The target is a bacterial HMA domain-containing protein: MRTITAIISVEKLTANAIAPLTAALKQVPGVQSIDFSLERSVAVVEFDGGEAKVDDLLRAVQQAGYQVL

The starting nanobody, numbered sequentially along its chain: EVKLVESGGGLVQPGGSLRLSCAASGRTSILYAVGWYRQTPGKQRDLVAGIINIGFTIYGDSVKGRFTISRDNTKNTVYLQMNSLKPEDTAVYYCAATTGYAIDVDEMEYWGQGTQVTVSS

Computed backbone of the complex, before any changes:
Amino acid sequence: MRTITAIISVEKLTANAIAPLTAALKQVPGVQSIDFSLERSVAVVEFDGGEAKVDDLLRAVQQAGYQVL
Amino acid sequence: EVKLVESGGGLVQPGGSLRLSCAASGRTSILYAVGWYRQTPGKQRDLVAGIINIGFTIYGDSVKGRFTISRDNTKNTVYLQMNSLKPEDTAVYYCAATTGYAIDVDEMEYWGQGTQVTVSS
């Protein structure tokens, strides 16, 4: 199993986005950790590359109502 | 269509510093992330540092606080400043780039030829 880091640039990432984005990303099988930089408007996600793909993470972010840049 | 050329490697004493450069040419506007990886014989390439197009950076645990990745957009060049070098930093250092959002060795689409860094007395 190999941990992959995705750094996803999210438009207008504010503090009120943390809870819904965390909930959406945690639903993706294989997600191991989720960190945010509000200053840089990024979500930093570590995940198991055998269980998930970056596209799964992007879809989760978009389905939570946020735009990936 | 994208070419990466590393430079700045060499021999340095423990505690010393080096600055590596990764010059990108070609259709560089499509790139999302640039990373530095390093490899010792018989081992896989390990992430050292990465930077994305908006400037967010990540570091491997073993280099945090000692290495700094940066970018000069006017020169299409990414730098790796390596301070407080240790013998275990000895490796071939590779620049890699991707259009994707994952900073992972298997997701990197373009690779340089590598530059040797040797930290020895």
């Amino acid at each position: 199993m190999r941990t992959i880091t995705a750094i996803i640039s999210v438009e207008k990432l504010t503090a009120n986005a943390i809870a819904p984005l965390t909930a959406a990303l945690k639903q993706v099988p294989g997600v191991q950790s989720i960190d945010f930089s509000l200053e840089r408007s990024v979500a930093v996600v570590e995940f198991d590359g055998g269980e998930a793909k970056v596209d799964d993470l992007l879809r989760a972010v978009q389905q939570a109502g946020y735009q990936v840049l | 269509e994208v070419k990466l050329v590393e430079s700045g490697g060499g021999l340095v004493q423990p505690g010393g510093s080096l600055r590596l450069s990764c010059a990108a040419s070609g259709r560089t506007s499509i790139l999302y992330a640039v990373g530095w990886y390093r490899q010792t014989p018989g081992k896989q390439r390990d992430l050292v540092a990465g930077i994305i197009n908006i400037g967010f950076t990540i570091y491997g645990d073993s280099v945090k606080g000692r290495f700094t990745i940066s970018r000069d957009n006017t020169k299409n060049t990414v730098y790796l400043q390596m301070n407080s070098l240790k013998p275990e930093d000895t490796a071939v250092y590779y620049c890699a780039a991707t259009t994707g959002y994952a900073i992972d060795v298997d997701e990197m689409e373009y690779w340089g030829q590598g530059t040797q860094v040797t930290v020895s007395s």

Every structure here, and every gain, loss or tie in binding, is computed rather than measured.

Does Ile54Trp impair binding of this nanobody to the target? Prediction: yes, severely. Ile54, in the binder's CDR2, rests against target Arg40. With tryptophan there is no reliable pose, so we can only suspect that the large ring is hard to accommodate. The starting design remains the parent until a variant beats it.

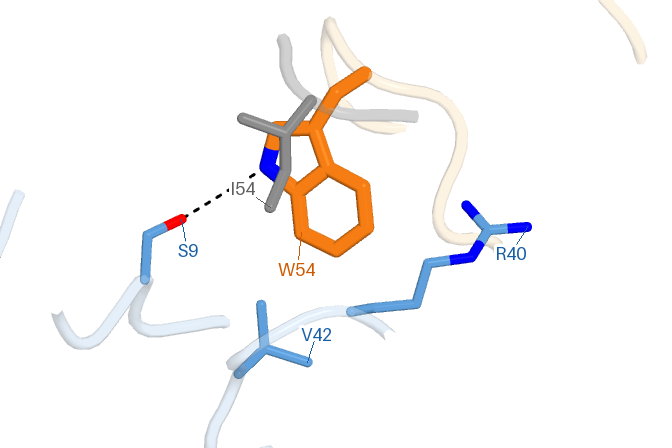
Ile54Trp, with the old side chain gray, the new one orange, and target Ser9, Arg40 and Val42 blue. These views use one predicted model apiece and draw its polar contacts as dashes; the text goes by what most predictions agree on, which may be fewer bonds.

Does Ile52Tyr weaken or strengthen binding? Prediction: it weakens it greatly. Binder Ile52, also in CDR2, makes a nonpolar contact with target Ile7. The variant cannot be placed with confidence, perhaps because a long aromatic side chain fits poorly where two isoleucines met.

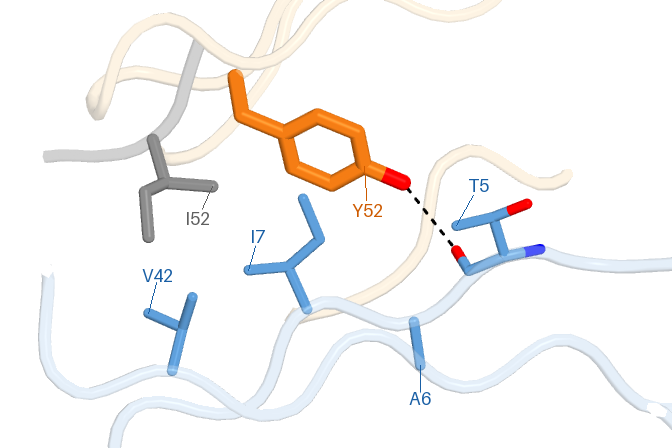
Ile52Tyr beside target Thr5, Ala6, Ile7 and Val42.

Does Tyr101Arg disrupt the binder's association with the target? Prediction: no, association is about the same, and the parent stays. In the binder's CDR3, Tyr101 pairs backbone to backbone with target Ile7, touches target Leu58 and Val68, and hydrogen-bonds to the backbone of target Leu69. Arginine keeps both hydrogen bonds and lies against target Ile7 and Leu58, so its long stem and polar tip may stand in for tyrosine. Elsewhere, binder Asp104 gains a bond to the backbone of target Thr5, while binder Phe56 loses touch with target Ser37.

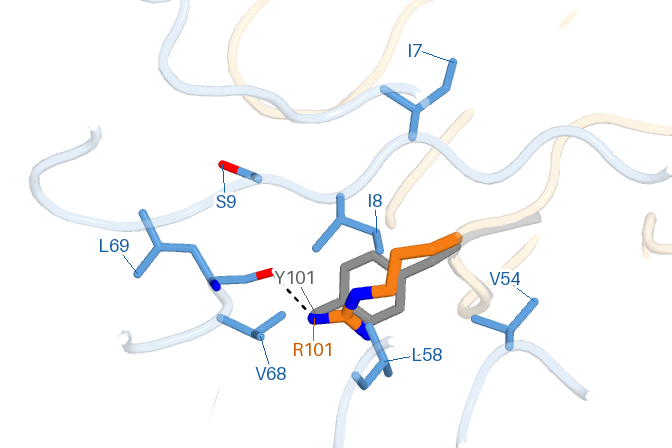
Tyr101Arg among target Ile7, Val54, Leu58, Val68 and Leu69.

Does Phe56Thr impair binding? Prediction: yes, binding is impaired. Phe56, in the binder's CDR2, spreads across target Ile7, Ser37, Arg40, Val42 and Val44. Threonine is probably too small to cover that patch, though no dependable pose shows this.

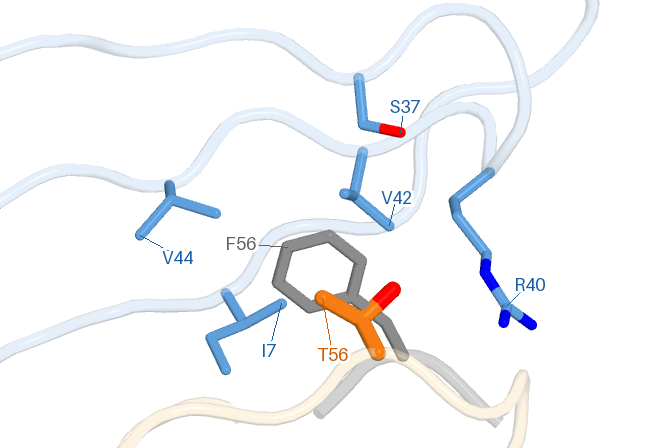
Phe56Thr with target Ile7, Ser37, Arg40, Val42 and Val44.

Does Asp104Trp weaken or strengthen binding? Prediction: it weakens it sharply. Binder Asp104, in CDR3, forms a salt bridge with target Arg2 and touches target Ile4. Tryptophan removes the charge and adds bulk. Its pose is uncertain, but the site may prefer something small and polar.

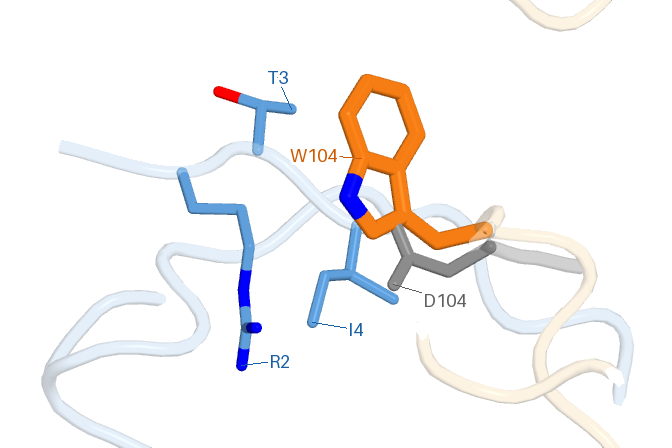
Asp104Trp near target Arg2, Thr3 and Ile4.

Does Tyr101Ser disrupt association? Prediction: yes, badly, leaving no trustworthy pose. Serine keeps a hydroxyl, but presumably cannot reach target Leu58 and Leu69 as tyrosine and arginine both do.

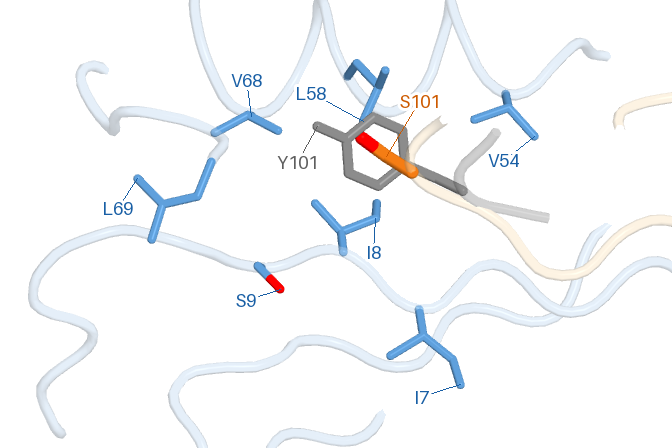
Tyr101Ser with target Ile7, Leu58, Val68 and Leu69.

Does Ile52Leu impair binding? Prediction: yes, severely. Leucine matches isoleucine in size and greasiness but branches one carbon farther out. The contact with target Ile7 may therefore depend on exact shape, although the variant's placement is too uncertain to tell.

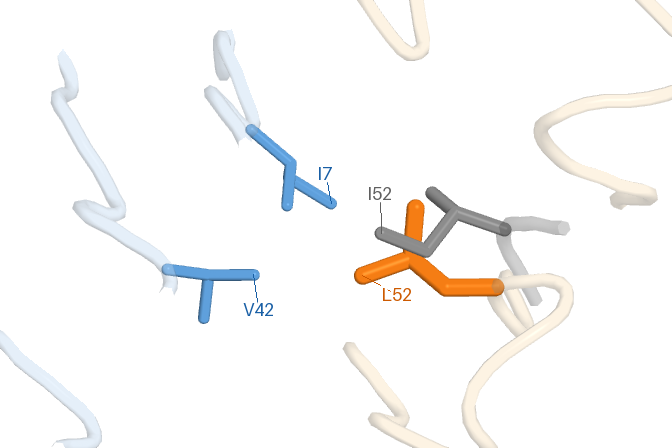
Ile52Leu beside target Ile7 and Val42.

Does Asp104Tyr weaken or strengthen binding? Prediction: it weakens it greatly. Like tryptophan, tyrosine cannot form the salt bridge to target Arg2 and yields no convincing pose. Together they suggest that large rings do not suit the spot beside target Ile4.

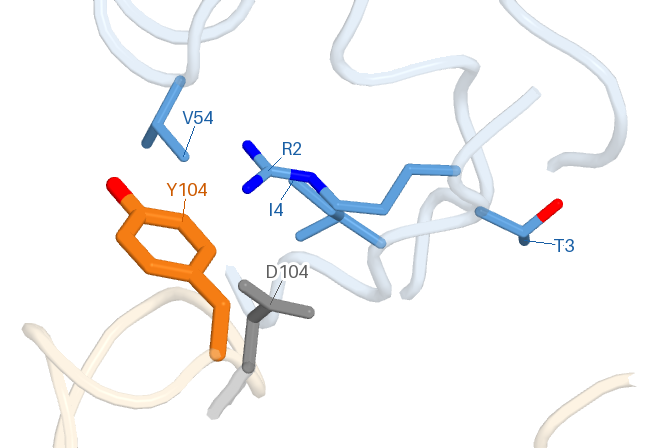
Asp104Tyr near target Arg2, Thr3, Ile4 and Val54.

Does Ile103Glu disrupt association? Prediction: yes, profoundly. Binder Ile103, in CDR3, pairs its backbone with that of target Thr5 and leans on target Ile7. The variant's pose is unresolved, but bringing a charge against that nonpolar side chain would plausibly be costly.

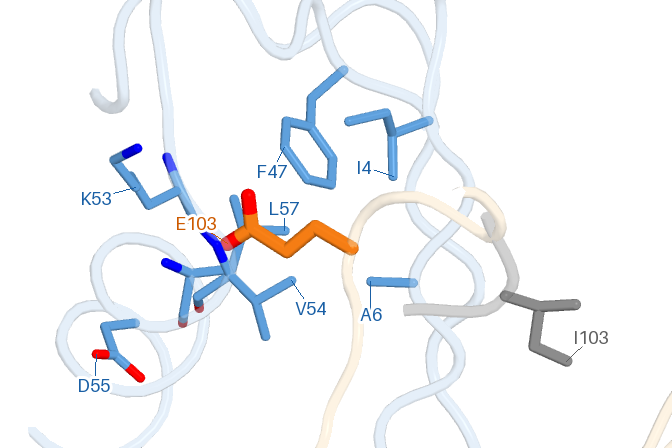
Ile103Glu laid onto the parent's pose, with target Ile4, Ala6, Phe47, Lys53 and Val54.

Does Tyr101Asp impair binding? Prediction: yes, heavily, and no reliable complex emerges. Aspartate is short like serine, and would probably hold its charge near target Leu58 and Val68, where the parent offers a ring. Arginine, by contrast, carries its charge on a long, flexible stem.

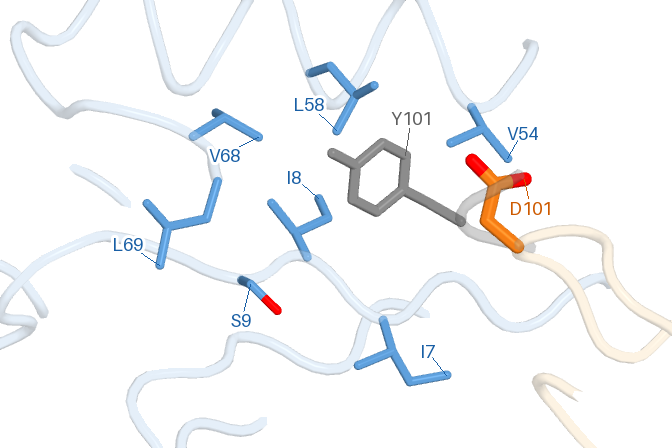
Tyr101Asp among target Ile7, Leu58, Val68 and Leu69.

Does Phe56Ile weaken or strengthen binding? Prediction: it weakens it. The new contacts cannot be established, but hydrophobicity alone seems insufficient. The patch around target Val42 and Val44 may need the breadth of a flat ring.

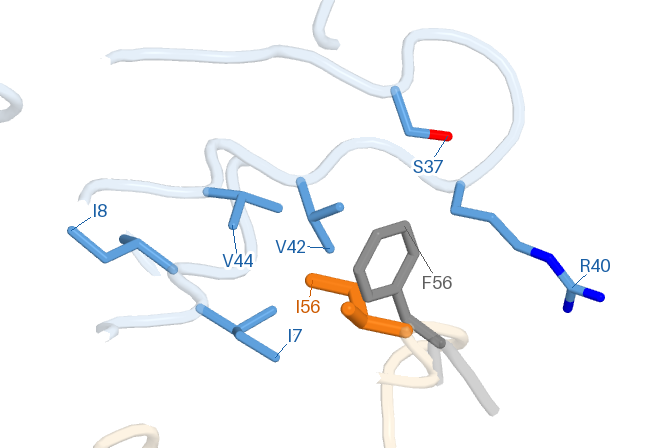
Phe56Ile laid onto the parent's pose, with target Ile7, Ser37, Arg40, Val42 and Val44.

Does Gly55Glu disrupt association? Prediction: yes, severely. Gly55, in the binder's CDR2, only grazes target Arg40, and the variant has no settled pose, so contacts do not explain the result. Glycine may allow a loop shape that glutamate strains.

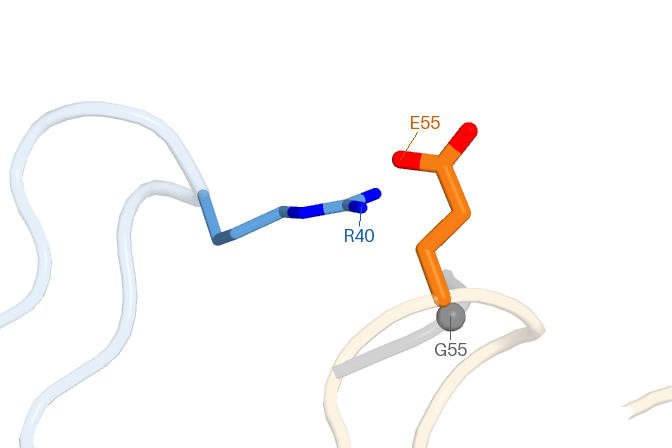
Gly55Glu laid onto the parent's pose, beside target Arg40.

Does Asp104Asn impair binding? Prediction: no, it improves binding, and this variant becomes the parent. Asparagine gives up the salt bridge to target Arg2, keeps the contact with target Ile4, and hydrogen-bonds to the backbone of target Thr3 and Thr5. Binder Ile103 also settles against target Thr5. An amide can both donate and accept hydrogen bonds, which probably suits this strand better than a carboxylate. The trouble with tryptophan and tyrosine was thus unlikely to be lost charge alone.

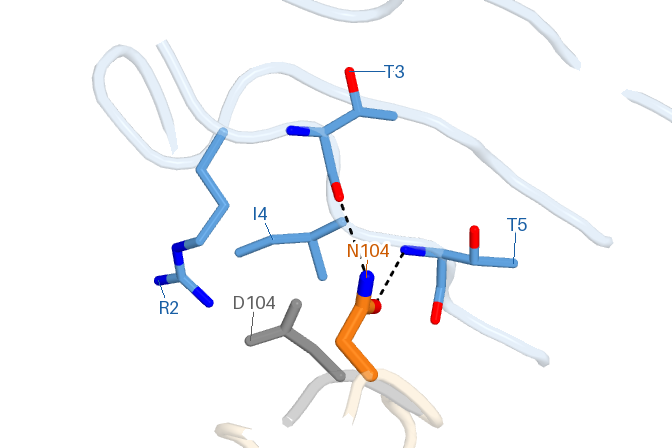
Asp104Asn along target Arg2, Thr3, Ile4 and Thr5.

With binder Asn104 in place, does Ile52Leu weaken or strengthen binding? Prediction: it again weakens it greatly. Leucine touches target Ile7 just as isoleucine does, so the contacts offer no explanation. A preference for isoleucine's branching remains an inference.

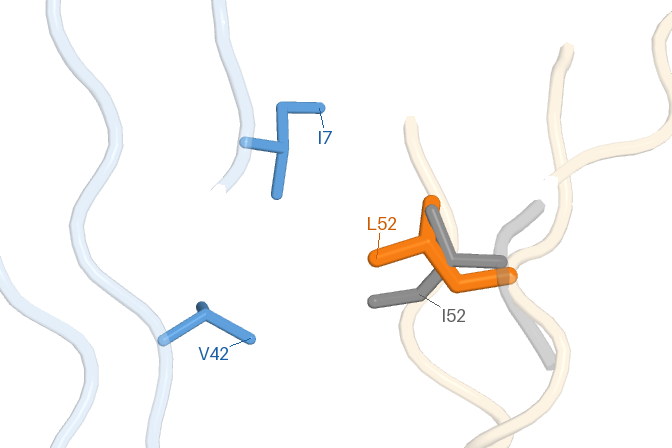
Ile52Leu with target Ile7 and Val42.

Does Tyr101Val disrupt association? Prediction: yes, association suffers. In this parent, binder Tyr101 touches target Ile8, Val54, Leu58, Val68 and Leu69. Valine reaches only Val54 among these, and while it keeps the backbone pairing with target Ile7, it loses the hydrogen bond to target Leu69. Once more, length appears to matter.

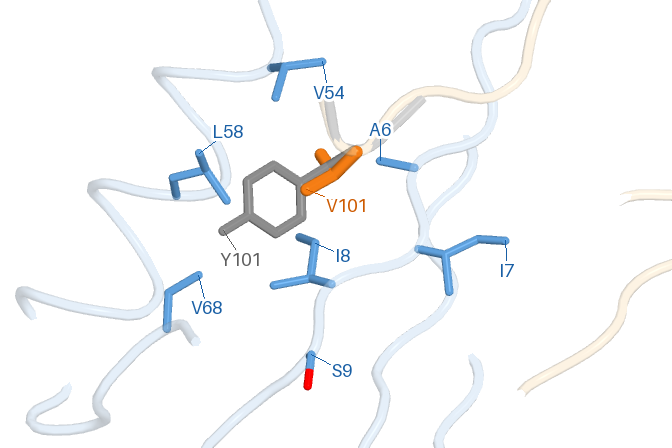
Tyr101Val among target Ile7, Ile8, Val54, Leu58 and Val68.

Does Phe56Leu impair binding? Prediction: yes, severely. Leucine retains target Arg40 and Val42 but lets go of target Ile7, Ser37 and Val44. The binder shifts, and its Tyr32 and Ile52 no longer rest against target Ile7. The ring may help seat its neighbours as well as cover its own patch.

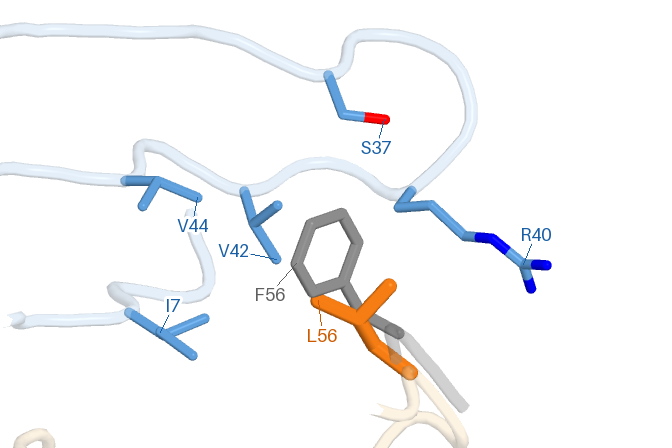
Phe56Leu with target Ile7, Ser37, Arg40, Val42 and Val44.

Does Ile54Asn weaken or strengthen binding? Prediction: it strengthens it greatly, and the mutation is kept. In the parent, binder Ile54 hydrogen-bonds through its own backbone to target Arg40. Asparagine instead bonds to target Ser9 and to the backbone of target Arg40. A compact amide seems to satisfy polar groups that isoleucine's side chain cannot, without tryptophan's bulk.

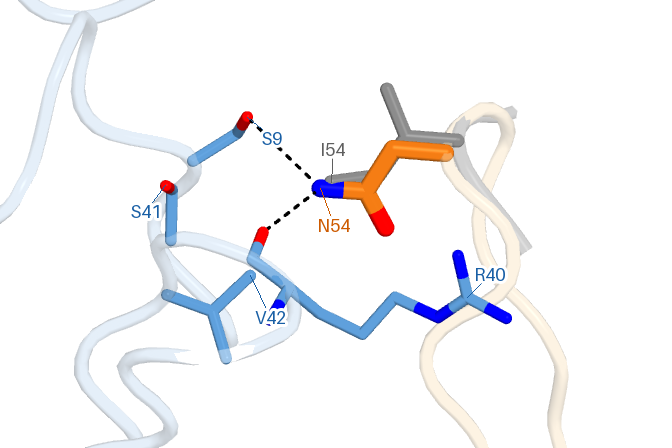
Ile54Asn beside target Ser9, Arg40, Ser41 and Val42.

The best variant of the series is Ile54Asn+Asp104Asn, which has a confidently modelled interface and is predicted to bind far better than the start: EVKLVESGGGLVQPGGSLRLSCAASGRTSILYAVGWYRQTPGKQRDLVAGIINNGFTIYGDSVKGRFTISRDNTKNTVYLQMNSLKPEDTAVYYCAATTGYAINVDEMEYWGQGTQVTVSS

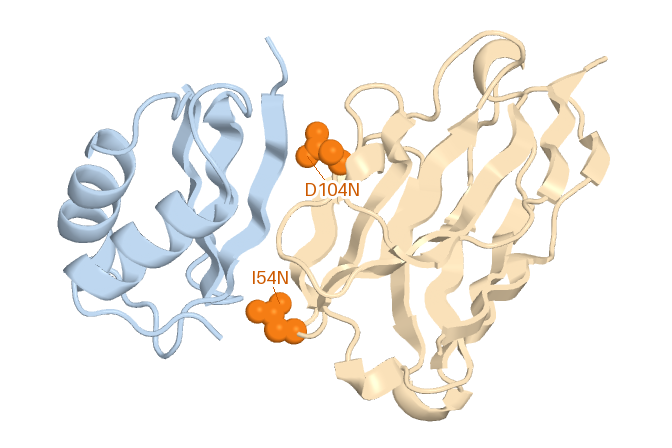
The whole final complex, with the target pale blue, the binder pale orange, and binder Asn54 and Asn104 as orange spheres.

What, then, does this target want from a binder? The predictions favor one that follows the strand from target Thr3 to Ser9 with hydrogen bonds. Binder Tyr101 and Ile103 pair with it backbone to backbone, while binder Tyr32 and Asn104 add further bonds to its backbone. Target Ile7 is the nonpolar centre, surrounded by binder Ile52, Phe56, Ile58 and Ile103, though binder positions 32 and 58 go untested.

On the binder, the favored side chains are isoleucine at 52 and 103, phenylalanine at 56, glycine at 55, and small amides at 54 and 104. Position 101 does best with a long side chain ending in a hydrogen-bond donor, either tyrosine or arginine. The predictions argue against large rings at 52, 54 and 104, short side chains at 101, and glutamate at 55 or 103. Even mild-looking swaps, such as leucine at 52 or an aliphatic side chain at 56, are expected to cost binding.